Substitutions in a nanobody designed against an Actinomycetes D-alanyl-D-alanine dipeptidase

Target, D-alanyl-D-alanine dipeptidase: MILLSDRRISAIALGDTGEPMIDLREIPELRIDSRLADPAGAYAHLREGVAHRLLDAQRVLPDGLRLLIVEAYRPLRLQTTYFEDYKAELRTVHPGWDDDRLHTEASKYVSPPDVAPHSTGGTVDLTLCTEQGLELDMGTEVNASPLASADACFTGSPRISATAREHRDLLSIVLSGVGLVNYPTEWWHWSYGDRYWALQTRSAQTRYGPVASV

Starting nanobody, numbered sequentially rather than by an antibody scheme: QVQLVESGGGPVEAGGSLRLSCAASGRTFSPWAMAWFRQAPGKEREFLSVLSLTVGLVSIADSVKGRFTMSRDPAKITVYLQMNGLKPEDTAVYYCAAAYRPARSGAGNEEYYRDWGQGTQVTVSS

Backbone model:
């Protein structure tokens, strides 16, 4: 299992195709959850090519099911705040962990700012729901932490029901089918063109670098 | 939106104990933190405690430290407030709240919490 704290991730060279960011709220076929909306609406922005991949994945889901997008673009300043706050909480409950251990364990749930996948516009947190908006049982809620879920948030965790496994496998099949890769400590985290994607696909560089603002 | 439902309130004699619970429904996101507040008649809402669901860290307001404790059900999004040594001045409506982002230093600030329950009445008789 390769974590976002791995030096092989940060070593990937940055390239950027220049694809524009688009507002997913303007795409009626995609369902966006507003509960994590930031005031500026950054959460709903994504690289155009990735949005088209989500539309392709949506089209091949079984009738009555939809993708439910939770968070896409995250500005780097916000990412930094989340990472440092989470690390500080971990330090309090694990006072014996050194800084390297804290960094590695924090990266399972909140990405380090220097490799921040959500800040590229190539990363999306999502789940499955019915046409009526009822979320499928995925074994944990989106954003369940490793500590709170006893690692059940890990995509391959054996600690989930057979029904939840089937639903995670469905999500994985349709998203992998359109070229996205999963971050294995977060079943909801999928990306294209960022550093994690480049390492997994053996690409020499990223397709998407950090986006300063939308 | 996540719906928060408090329970366990009611009348209790001074010196007694109550356990409040708050369940989150709506099967969406795990909150980053859940908190308890209270509001006595004619007073502003007062922060009591917060639990980080992310790591299990609990903070308790000084005014109730040693009498109130906060905990969670590890299997579901449910938090508890154990209230011991209750006094007539603890009479209030008790509210559960949930936040979905880390707070820098604002966990005692009502504006940090996006979702609130309807509240449960606690009445402490002398």
């Amino acid at each position: 299992m390769i974590l976002l704290s791995d030096r092989r991730i940060s070593a990937i060279a940055l390239g950027d195709t220049g694809e524009p960011m688009i507002d997913l709220r303007e795409i009626p076929e995609l369902r966006i959850d507003s509960r994590l909306a930031d005031p500026a609406g950054a959460y709903a922005h994504l690289r155009e090519g990735v949005a088209h991949r989500l539309l392709d994945a949506q089209r091949v889901l079984p009738d009555g099911l939809r993708l439910l997008i939770v968070e896409a673009y995250r500005p780097l300043r916000l990412q930094t705040t989340y990472f440092e706050d989470y690390k500080a909480e971990l330090r309090t409950v694990h006072p014996g962990w050194d800084d390297d251990r804290l960094h590695t364990e924090a990266s399972k749930y909140v990405s380090p700012p220097d490799v921040a996948p959500h800040s590229t516009g190539g990363t999306v947190d999502l789940t499955l729901c019915t046409e009526q908006g009822l979320e499928l049982d995925m074994g944990t809620e989106v954003n369940a932490s490793p500590l709170a879920s006893a690692d059940a948030c890990f995509t391959g965790s054996p600690r989930i029901s057979a029904t939840a496994r089937e639903h995670r496998d469905l999500l994985s099949i349709v998203l992998s089918g359109v070229g996205l890769v999963n971050y294995p400590t977060e079943w909801w985290h999928w990306s294209y063109g960022d550093r994690y994607w480049a390492l997994q696909t053996r690409s020499a560089q990223t397709r998407y670098g950090p986006v300063a603002s939308v | 939106q996540v719906q928060l439902v408090e329970s366990g309130g009611g009348p209790v004699e001074a010196g007694g104990s109550l356990r409040l619970s708050c369940a989150a429904s709506g099967r969406t996101f795990s909150p980053w933190a859940m908190a308890w507040f209270r509001q006595a008649p004619g007073k502003e809402r007062e922060f009591l405690s917060v639990l980080s669901l992310t790591v299990g860290l609990v903070s308790i307001a000084d005014s109730v430290k040693g009498r109130f404790t906060m905990s969670r059900d590890p299997a579901k999004i449910t938090v508890y407030l154990q209230m011991n040594g209750l006094k007539p001045e603890d009479t209030a409506v008790y509210y559960c709240a949930a936040a979905y982002r880390p707070a820098r230093s604002g966990a005692g600030n009502e504006e940090y919490y996006r979702d609130w329950g309807q509240g449960t009445q606690v009445t402490v008789s002398s």

All structures here were computed, and every effect on binding is a prediction rather than a measurement.

1. R101I, in CDR3 of the starting design, had a strongly negative predicted effect. The binder's Arg101 had formed a salt bridge with target Glu71 and hydrogen bonds to target Tyr82 and the Leu36 backbone, although it lay near the like charge of target Arg74. Isoleucine is short, branched and nonpolar, so the loss of these polar interactions probably contributed. The variant could not be placed reliably on the target, and the starting design remained the current lead.

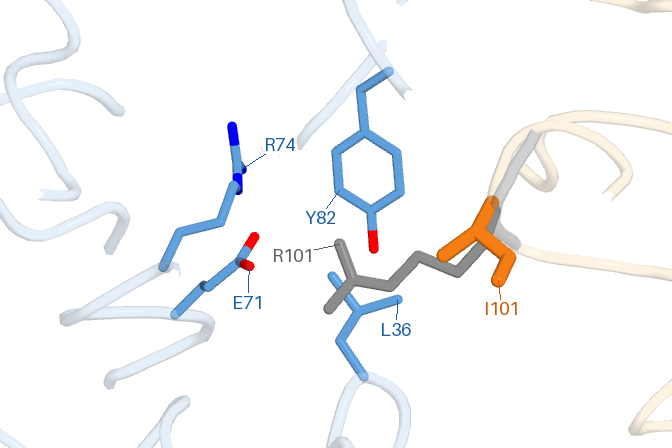
R101I laid onto the earlier design's pose, with the old side chain in gray, the new one in orange and target Leu36, Glu71, Arg74 and Tyr82 in blue. Only one of the repeated predictions is pictured each time, with dashes for its possible hydrogen bonds; the text follows the consensus of the predictions, so the two can differ.

2. For V55S/Y100L/P102K, the predicted effect was negative. Val55 in CDR2 had rested against target Glu89, Val93 and Leu147, while Tyr100 and Pro102 in CDR3 met target Leu36 and Tyr82, respectively. Serine offers less nonpolar surface, and removing proline may have loosened CDR3. With no dependable model of the complex, however, no single substitution could be blamed, and all were discarded.

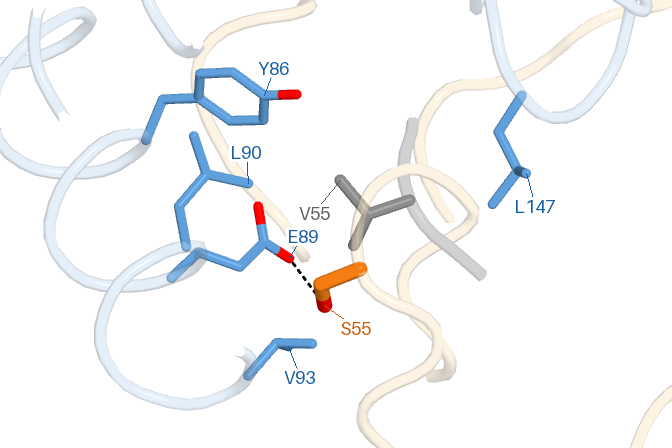
V55S with target Tyr86, Glu89, Leu90, Val93 and Leu147.

3. R104G in CDR3 had a positive predicted effect and was carried forward. The arginine had lain against target Thr81, whereas glycine only grazed target Asp85. Elsewhere, binder Arg27 gained a salt bridge with target Asp137, and binder Thr54 a hydrogen bond to target Glu89. Because glycine itself made so little contact, the benefit plausibly came from reduced bulk or greater backbone freedom beside the target helix.

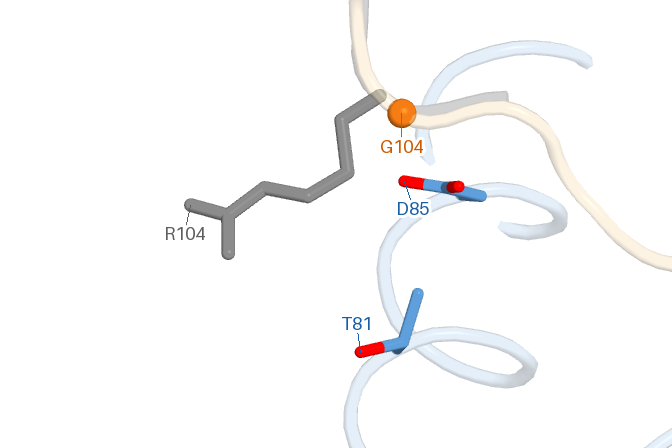
R104G with target Thr81 and Asp85.

4. The combination V55Y/Y100F/R101F was strongly negative in the prediction and was not kept. It put a large ring where binder Val55 had fitted against target Glu89, Val93 and Leu147, removed the hydroxyl of binder Tyr100, and replaced the arginine beside target Tyr82. No trustworthy binding arrangement emerged. Crowding in CDR2 and the loss of Arg101 were both possible causes.

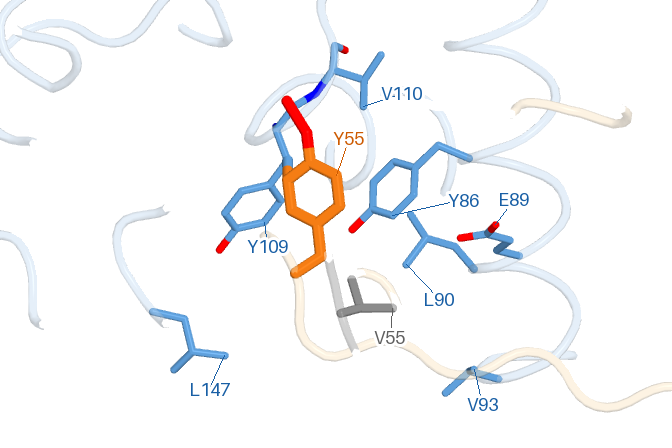
V55Y with nearby target residues, including Glu89, Val93, Tyr109 and Leu147.

5. S30N in CDR1 was predicted to be neutral, so the current lead stood. Ser30 had touched target Asn143 and shared a backbone hydrogen bond with target Val142. Asparagine instead contacted target Glu141 and hydrogen-bonded to the Asn143 backbone, apparently exchanging one polar attachment to this loop for another of similar value.

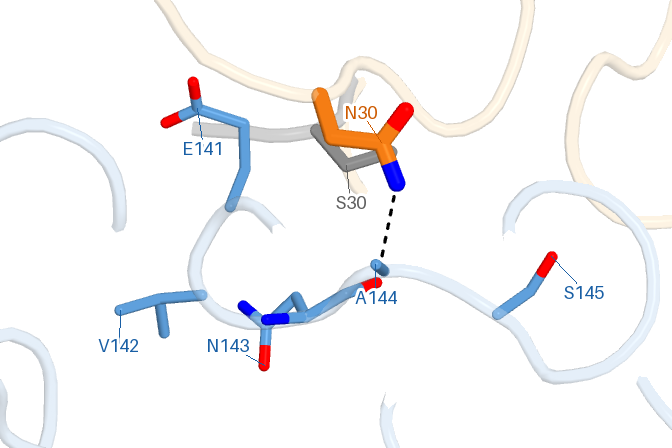
S30N with the target segment from Glu141 to Ser145.

6. With R101S in CDR3, the predicted effect was strongly negative, and arginine was retained. In the current lead, Arg101 simply leaned on target Tyr82, and serine preserved that contact. The contacts therefore did not explain the size of the effect, although the result agreed with trial 1 in suggesting a need for arginine's length or charge.

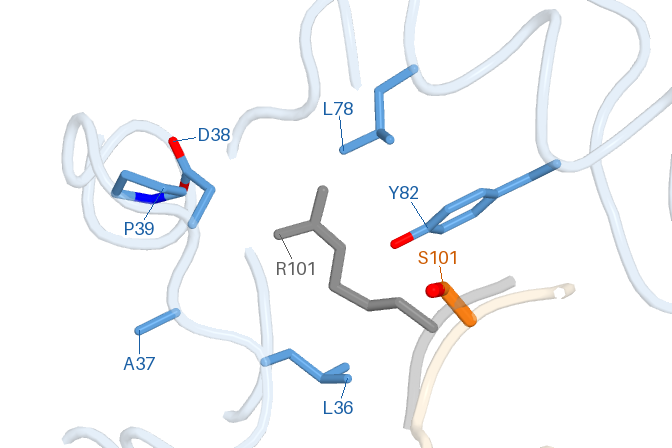
R101S with target Leu36 to Pro39, Leu78 and Tyr82.

7. A103V in CDR3 gave a positive predicted effect and joined R104G in the current lead. Alanine had only brushed target Asp85, whereas the valine backbone hydrogen-bonded to target Glu89. Binder Arg101 also gained a salt bridge with target Asp85, and binder Pro102 met target Tyr86, while some CDR1 contacts were lost. The branched side chain may have favored a loop shape that matched the acidic helix.

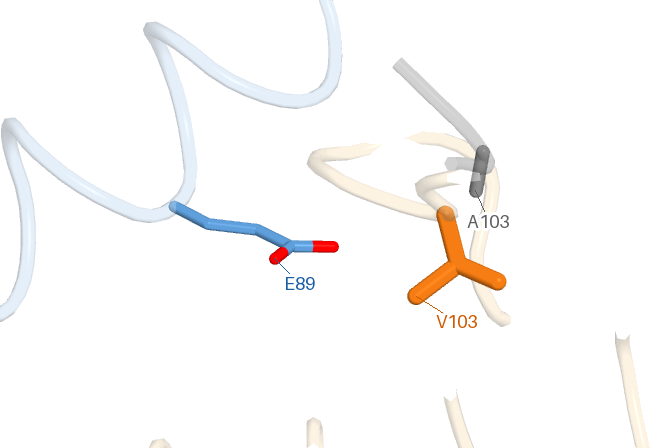
A103V with target Glu89, the old binder laid onto the new pose.

8. L53F in CDR2 had a neutral predicted effect and was not adopted. Leucine had made only marginal contact with target Leu147, and phenylalanine found no consistent partner, suggesting that this position contributed little directly. Binder Trp32 gained contact with target Glu89, while the salt bridge from binder Arg101 to target Asp85 disappeared.

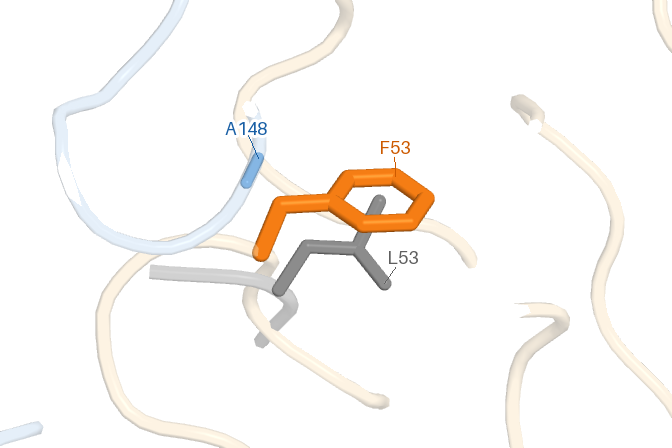
L53F with target Ala148.

9. The predicted effect of S105Y in CDR3 was positive, and the variant became the current lead. Serine had scarcely reached target Asp85 and Ala88, but tyrosine settled against Ala88, whose small side chain can leave room for a ring on a helix surface. In CDR1, Ser30 gained contact with target Ala144 and a backbone hydrogen bond with Ser145. The benefit may thus have combined local packing with adjustments farther away.

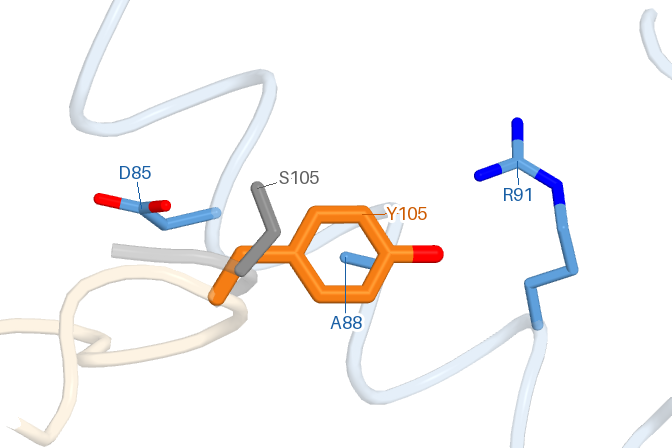
S105Y with target Asp85, Ala88 and Arg91.

10. G104R, which restored the starting CDR3 residue, had a strongly negative predicted effect. By this stage the Gly104 backbone was hydrogen-bonded to target Glu89. Arginine lay against target Ala88 without making that bond, and binder Arg101 lost its salt bridge with target Asp85. Together with trial 3, this suggested that a close backbone approach mattered more here than an extra positive charge. Glycine was kept.

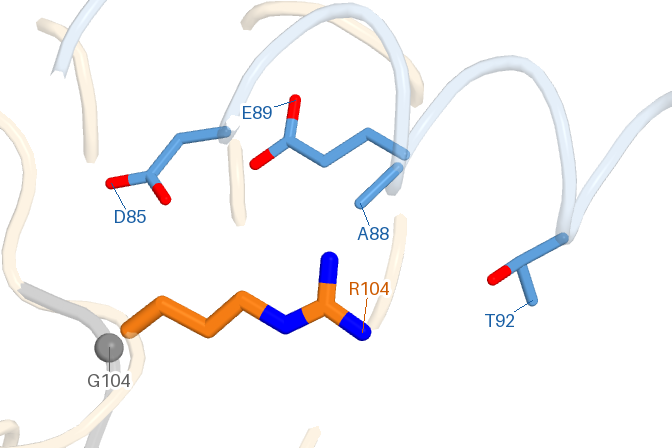
G104R with target Asp85, Ala88, Glu89 and Thr92, the old binder laid onto the new pose.

11. For W32D/R101M/Y112M, the predicted effect was strongly negative, and the set was dropped. Trp32 in CDR1 had contacted target Tyr86, Val110, Ser145 and Pro146 and bonded to the Asn143 backbone; aspartate made only a hydrogen bond to target Tyr109. The CDR3 methionines both touched target Tyr82 but gave up the salt bridge and hydrogen bond to Asp85, and the binder shifted. Lost aromatic surface and lost polar bonds could each have contributed.

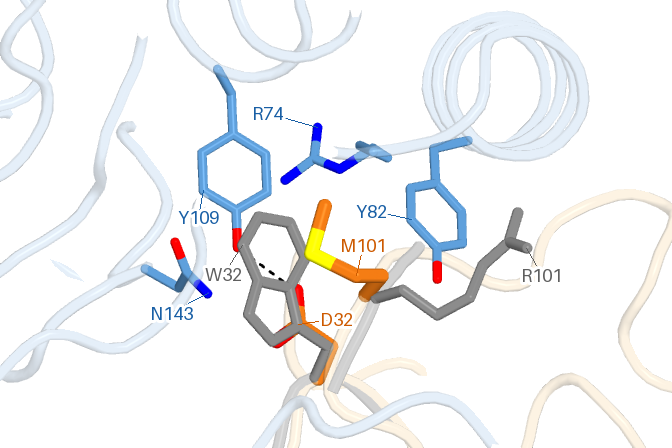
W32D/R101M with target Arg74, Tyr82, Tyr109 and Asn143, the old binder laid onto the new pose.

12. T28N in CDR1 made no appreciable predicted difference, and threonine stayed. Thr28 had touched target Thr140 and hydrogen-bonded to Glu141, whereas asparagine touched target Arg35 and bonded to Glu135. Either small polar side chain seemed able to find an acidic partner here.

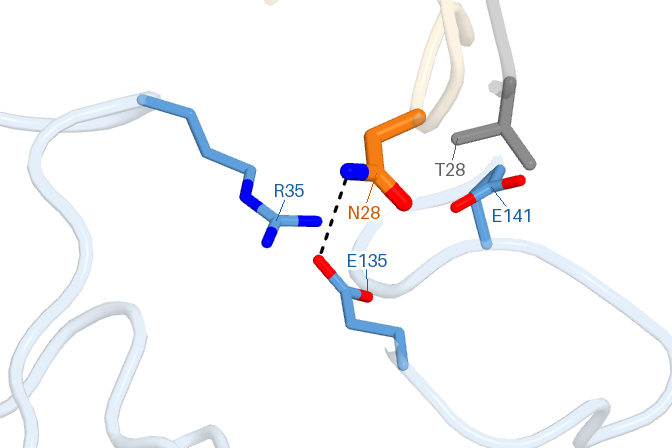
T28N with target Arg35, Glu135 and Glu141, the old binder laid onto the new pose.

13. S30I/V103K/Y105S produced a strongly negative predicted effect and was rejected. In CDR1, isoleucine touched target Glu141 and Ala144 but lacked the backbone hydrogen bonds that serine had made to Glu141 and Ser145. In CDR3, Lys103 lost the backbone bond to target Glu89, and Ser105 no longer reached target Ala88. The binder moved, perhaps because its attachments to the target loop and helix were disturbed together.

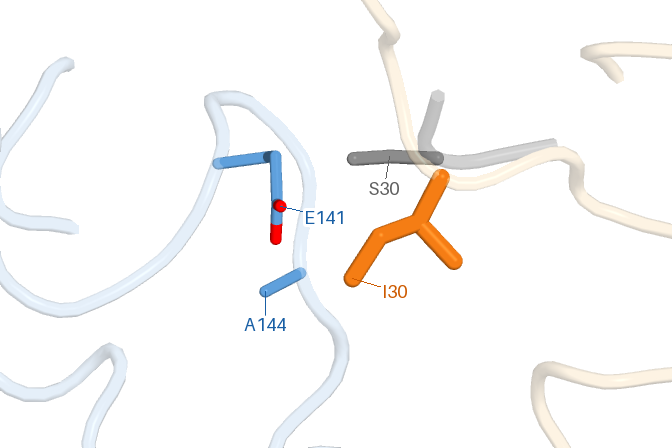
S30I with target Glu141 and Ala144, the old binder laid onto the new pose.

14. R114G in CDR3 was negative in the prediction, leaving the current lead unchanged. Arg114 had lain against target Arg35 despite their like charges, and glycine made no lasting contact. Binder Arg27 and Ser30 also lost hydrogen bonds to the target backbone. Any relief from repulsion was apparently outweighed by the lost interactions.

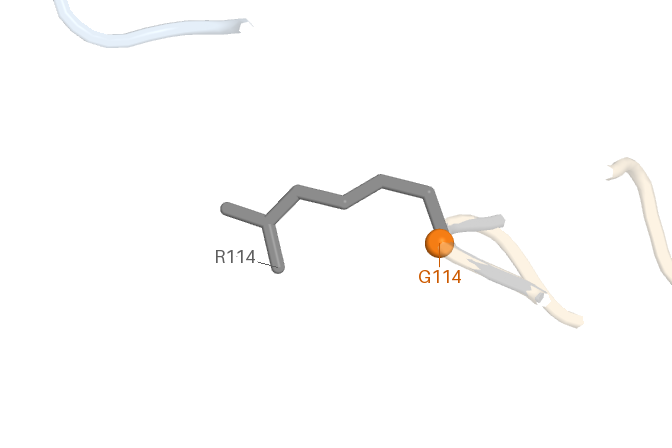
R114G, the old binder laid onto the new pose, with no target residue near enough to draw.

15. With R27Y in CDR1, the predicted effect was negative, and the substitution was not kept. Arginine had hydrogen-bonded to the backbone of target Glu135, whereas tyrosine had no stable partner. Binder Phe29 gained contact with target Arg35 and Leu36, while binder Ser30 lost target Ala144, Ser145 and Ala148. The ring may therefore have changed how CDR1 was seated.

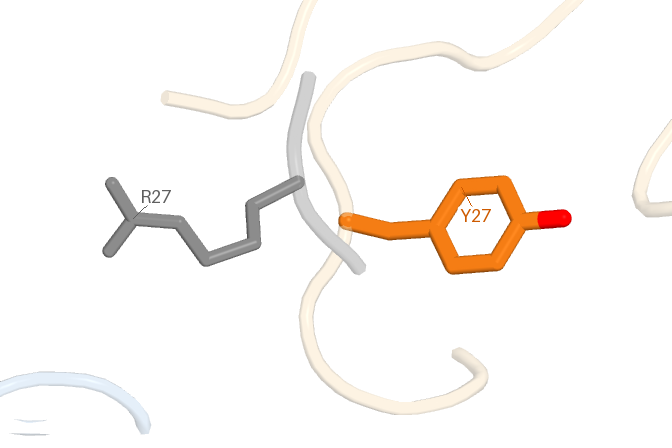
R27Y, the old binder laid onto the new pose, with no target residue within drawing range.

16. F29Y/P31L/T54I had a positive predicted effect, and all three substitutions entered the current lead. In CDR1, Phe29 had only skimmed target Glu141. Tyr29 lay against target Glu141, Ala144, Ala148 and Ser149, and its backbone bonded to Glu141 and Ser145. Binder Leu31 made no persistent contact, and Ile54 in CDR2 traded threonine's hydrogen bond to target Glu89 for nonpolar contact with target Tyr109. Tyr29 showed the largest change, partly taking over contacts from binder Ser30, but its contribution was not isolated.

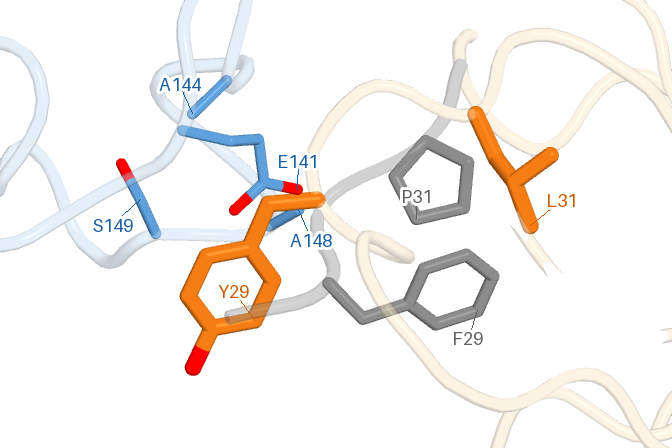
F29Y/P31L with target Glu141, Ala144, Ala148 and Ser149.

17. The predicted effect of R27S in CDR1 was neutral, and arginine remained. Serine kept the contact with target Glu141 while losing both a salt bridge to target Glu135 and a close approach to the like charge of target Arg35. These changes may have cancelled. This hinted that the ring, more than the missing charge, had been the difficulty in trial 15, although that trial began from a different design.

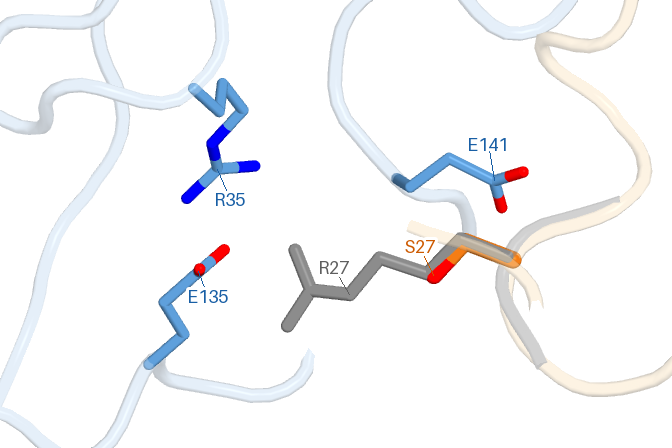
R27S with target Arg35, Glu135 and Glu141.

18. R101M in CDR3 had a negative predicted effect and was not adopted. Methionine maintained contact with target Tyr82 and added target Leu36, but could not form the salt bridge to Asp85. The penalty was smaller than with isoleucine or serine in earlier designs, so a long, flexible chain may have partly replaced arginine. The bridge was probably not the whole explanation, since trial 8 had lost it at no net cost.

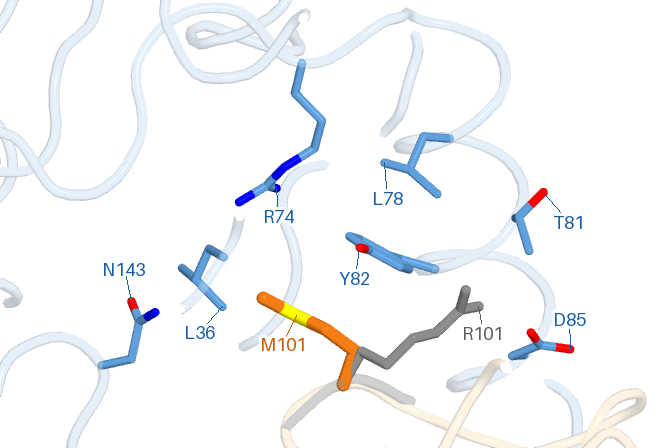
R101M with nearby target residues, including Leu36, Arg74, Tyr82 and Asp85.

The best design overall came from trial 16 and carried F29Y/P31L/T54I/A103V/R104G/S105Y. Relative to the starting nanobody, the combined predicted effect was strongly positive, and the interface was modelled with confidence.

Final nanobody: QVQLVESGGGPVEAGGSLRLSCAASGRTYSLWAMAWFRQAPGKEREFLSVLSLIVGLVSIADSVKGRFTMSRDPAKITVYLQMNGLKPEDTAVYYCAAAYRPVGYGAGNEEYYRDWGQGTQVTVSS

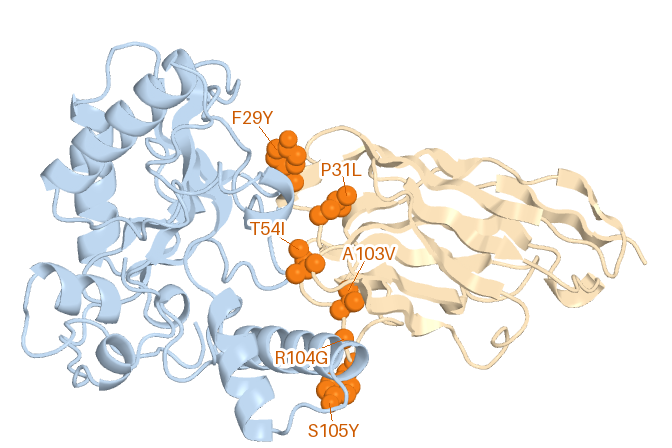
The final complex, with the target in pale blue, the binder in pale orange and side chains that differ from the start as orange spheres.

The predictions favored a binder whose CDR3 lay closely along the target helix bearing Tyr82, Asp85 and Glu89. This meant a long, positive arginine at binder position 101, valine at 103 and glycine at 104 with their backbones bonded to target Glu89, and an aromatic tyrosine at 105 over target Ala88. Binder Trp32, Val55, Pro102 and Tyr112 added packing or hydrogen bonds on the same helix, although they were changed only in combinations.

On either side, the models favored binder Arg114 against the target Arg35 to Ala37 loop, and a CDR1 with aromatic Tyr29 and a small polar residue at 30 along target Glu141 to Ser149. Support for Tyr29 came only jointly with Leu31 and Ile54. The predictions disfavored replacing binder Arg101, restoring arginine at 104, removing the side chain at 114 and placing tyrosine at 27. Although the target helix was acidic, close fit appeared to matter more than adding positive charge.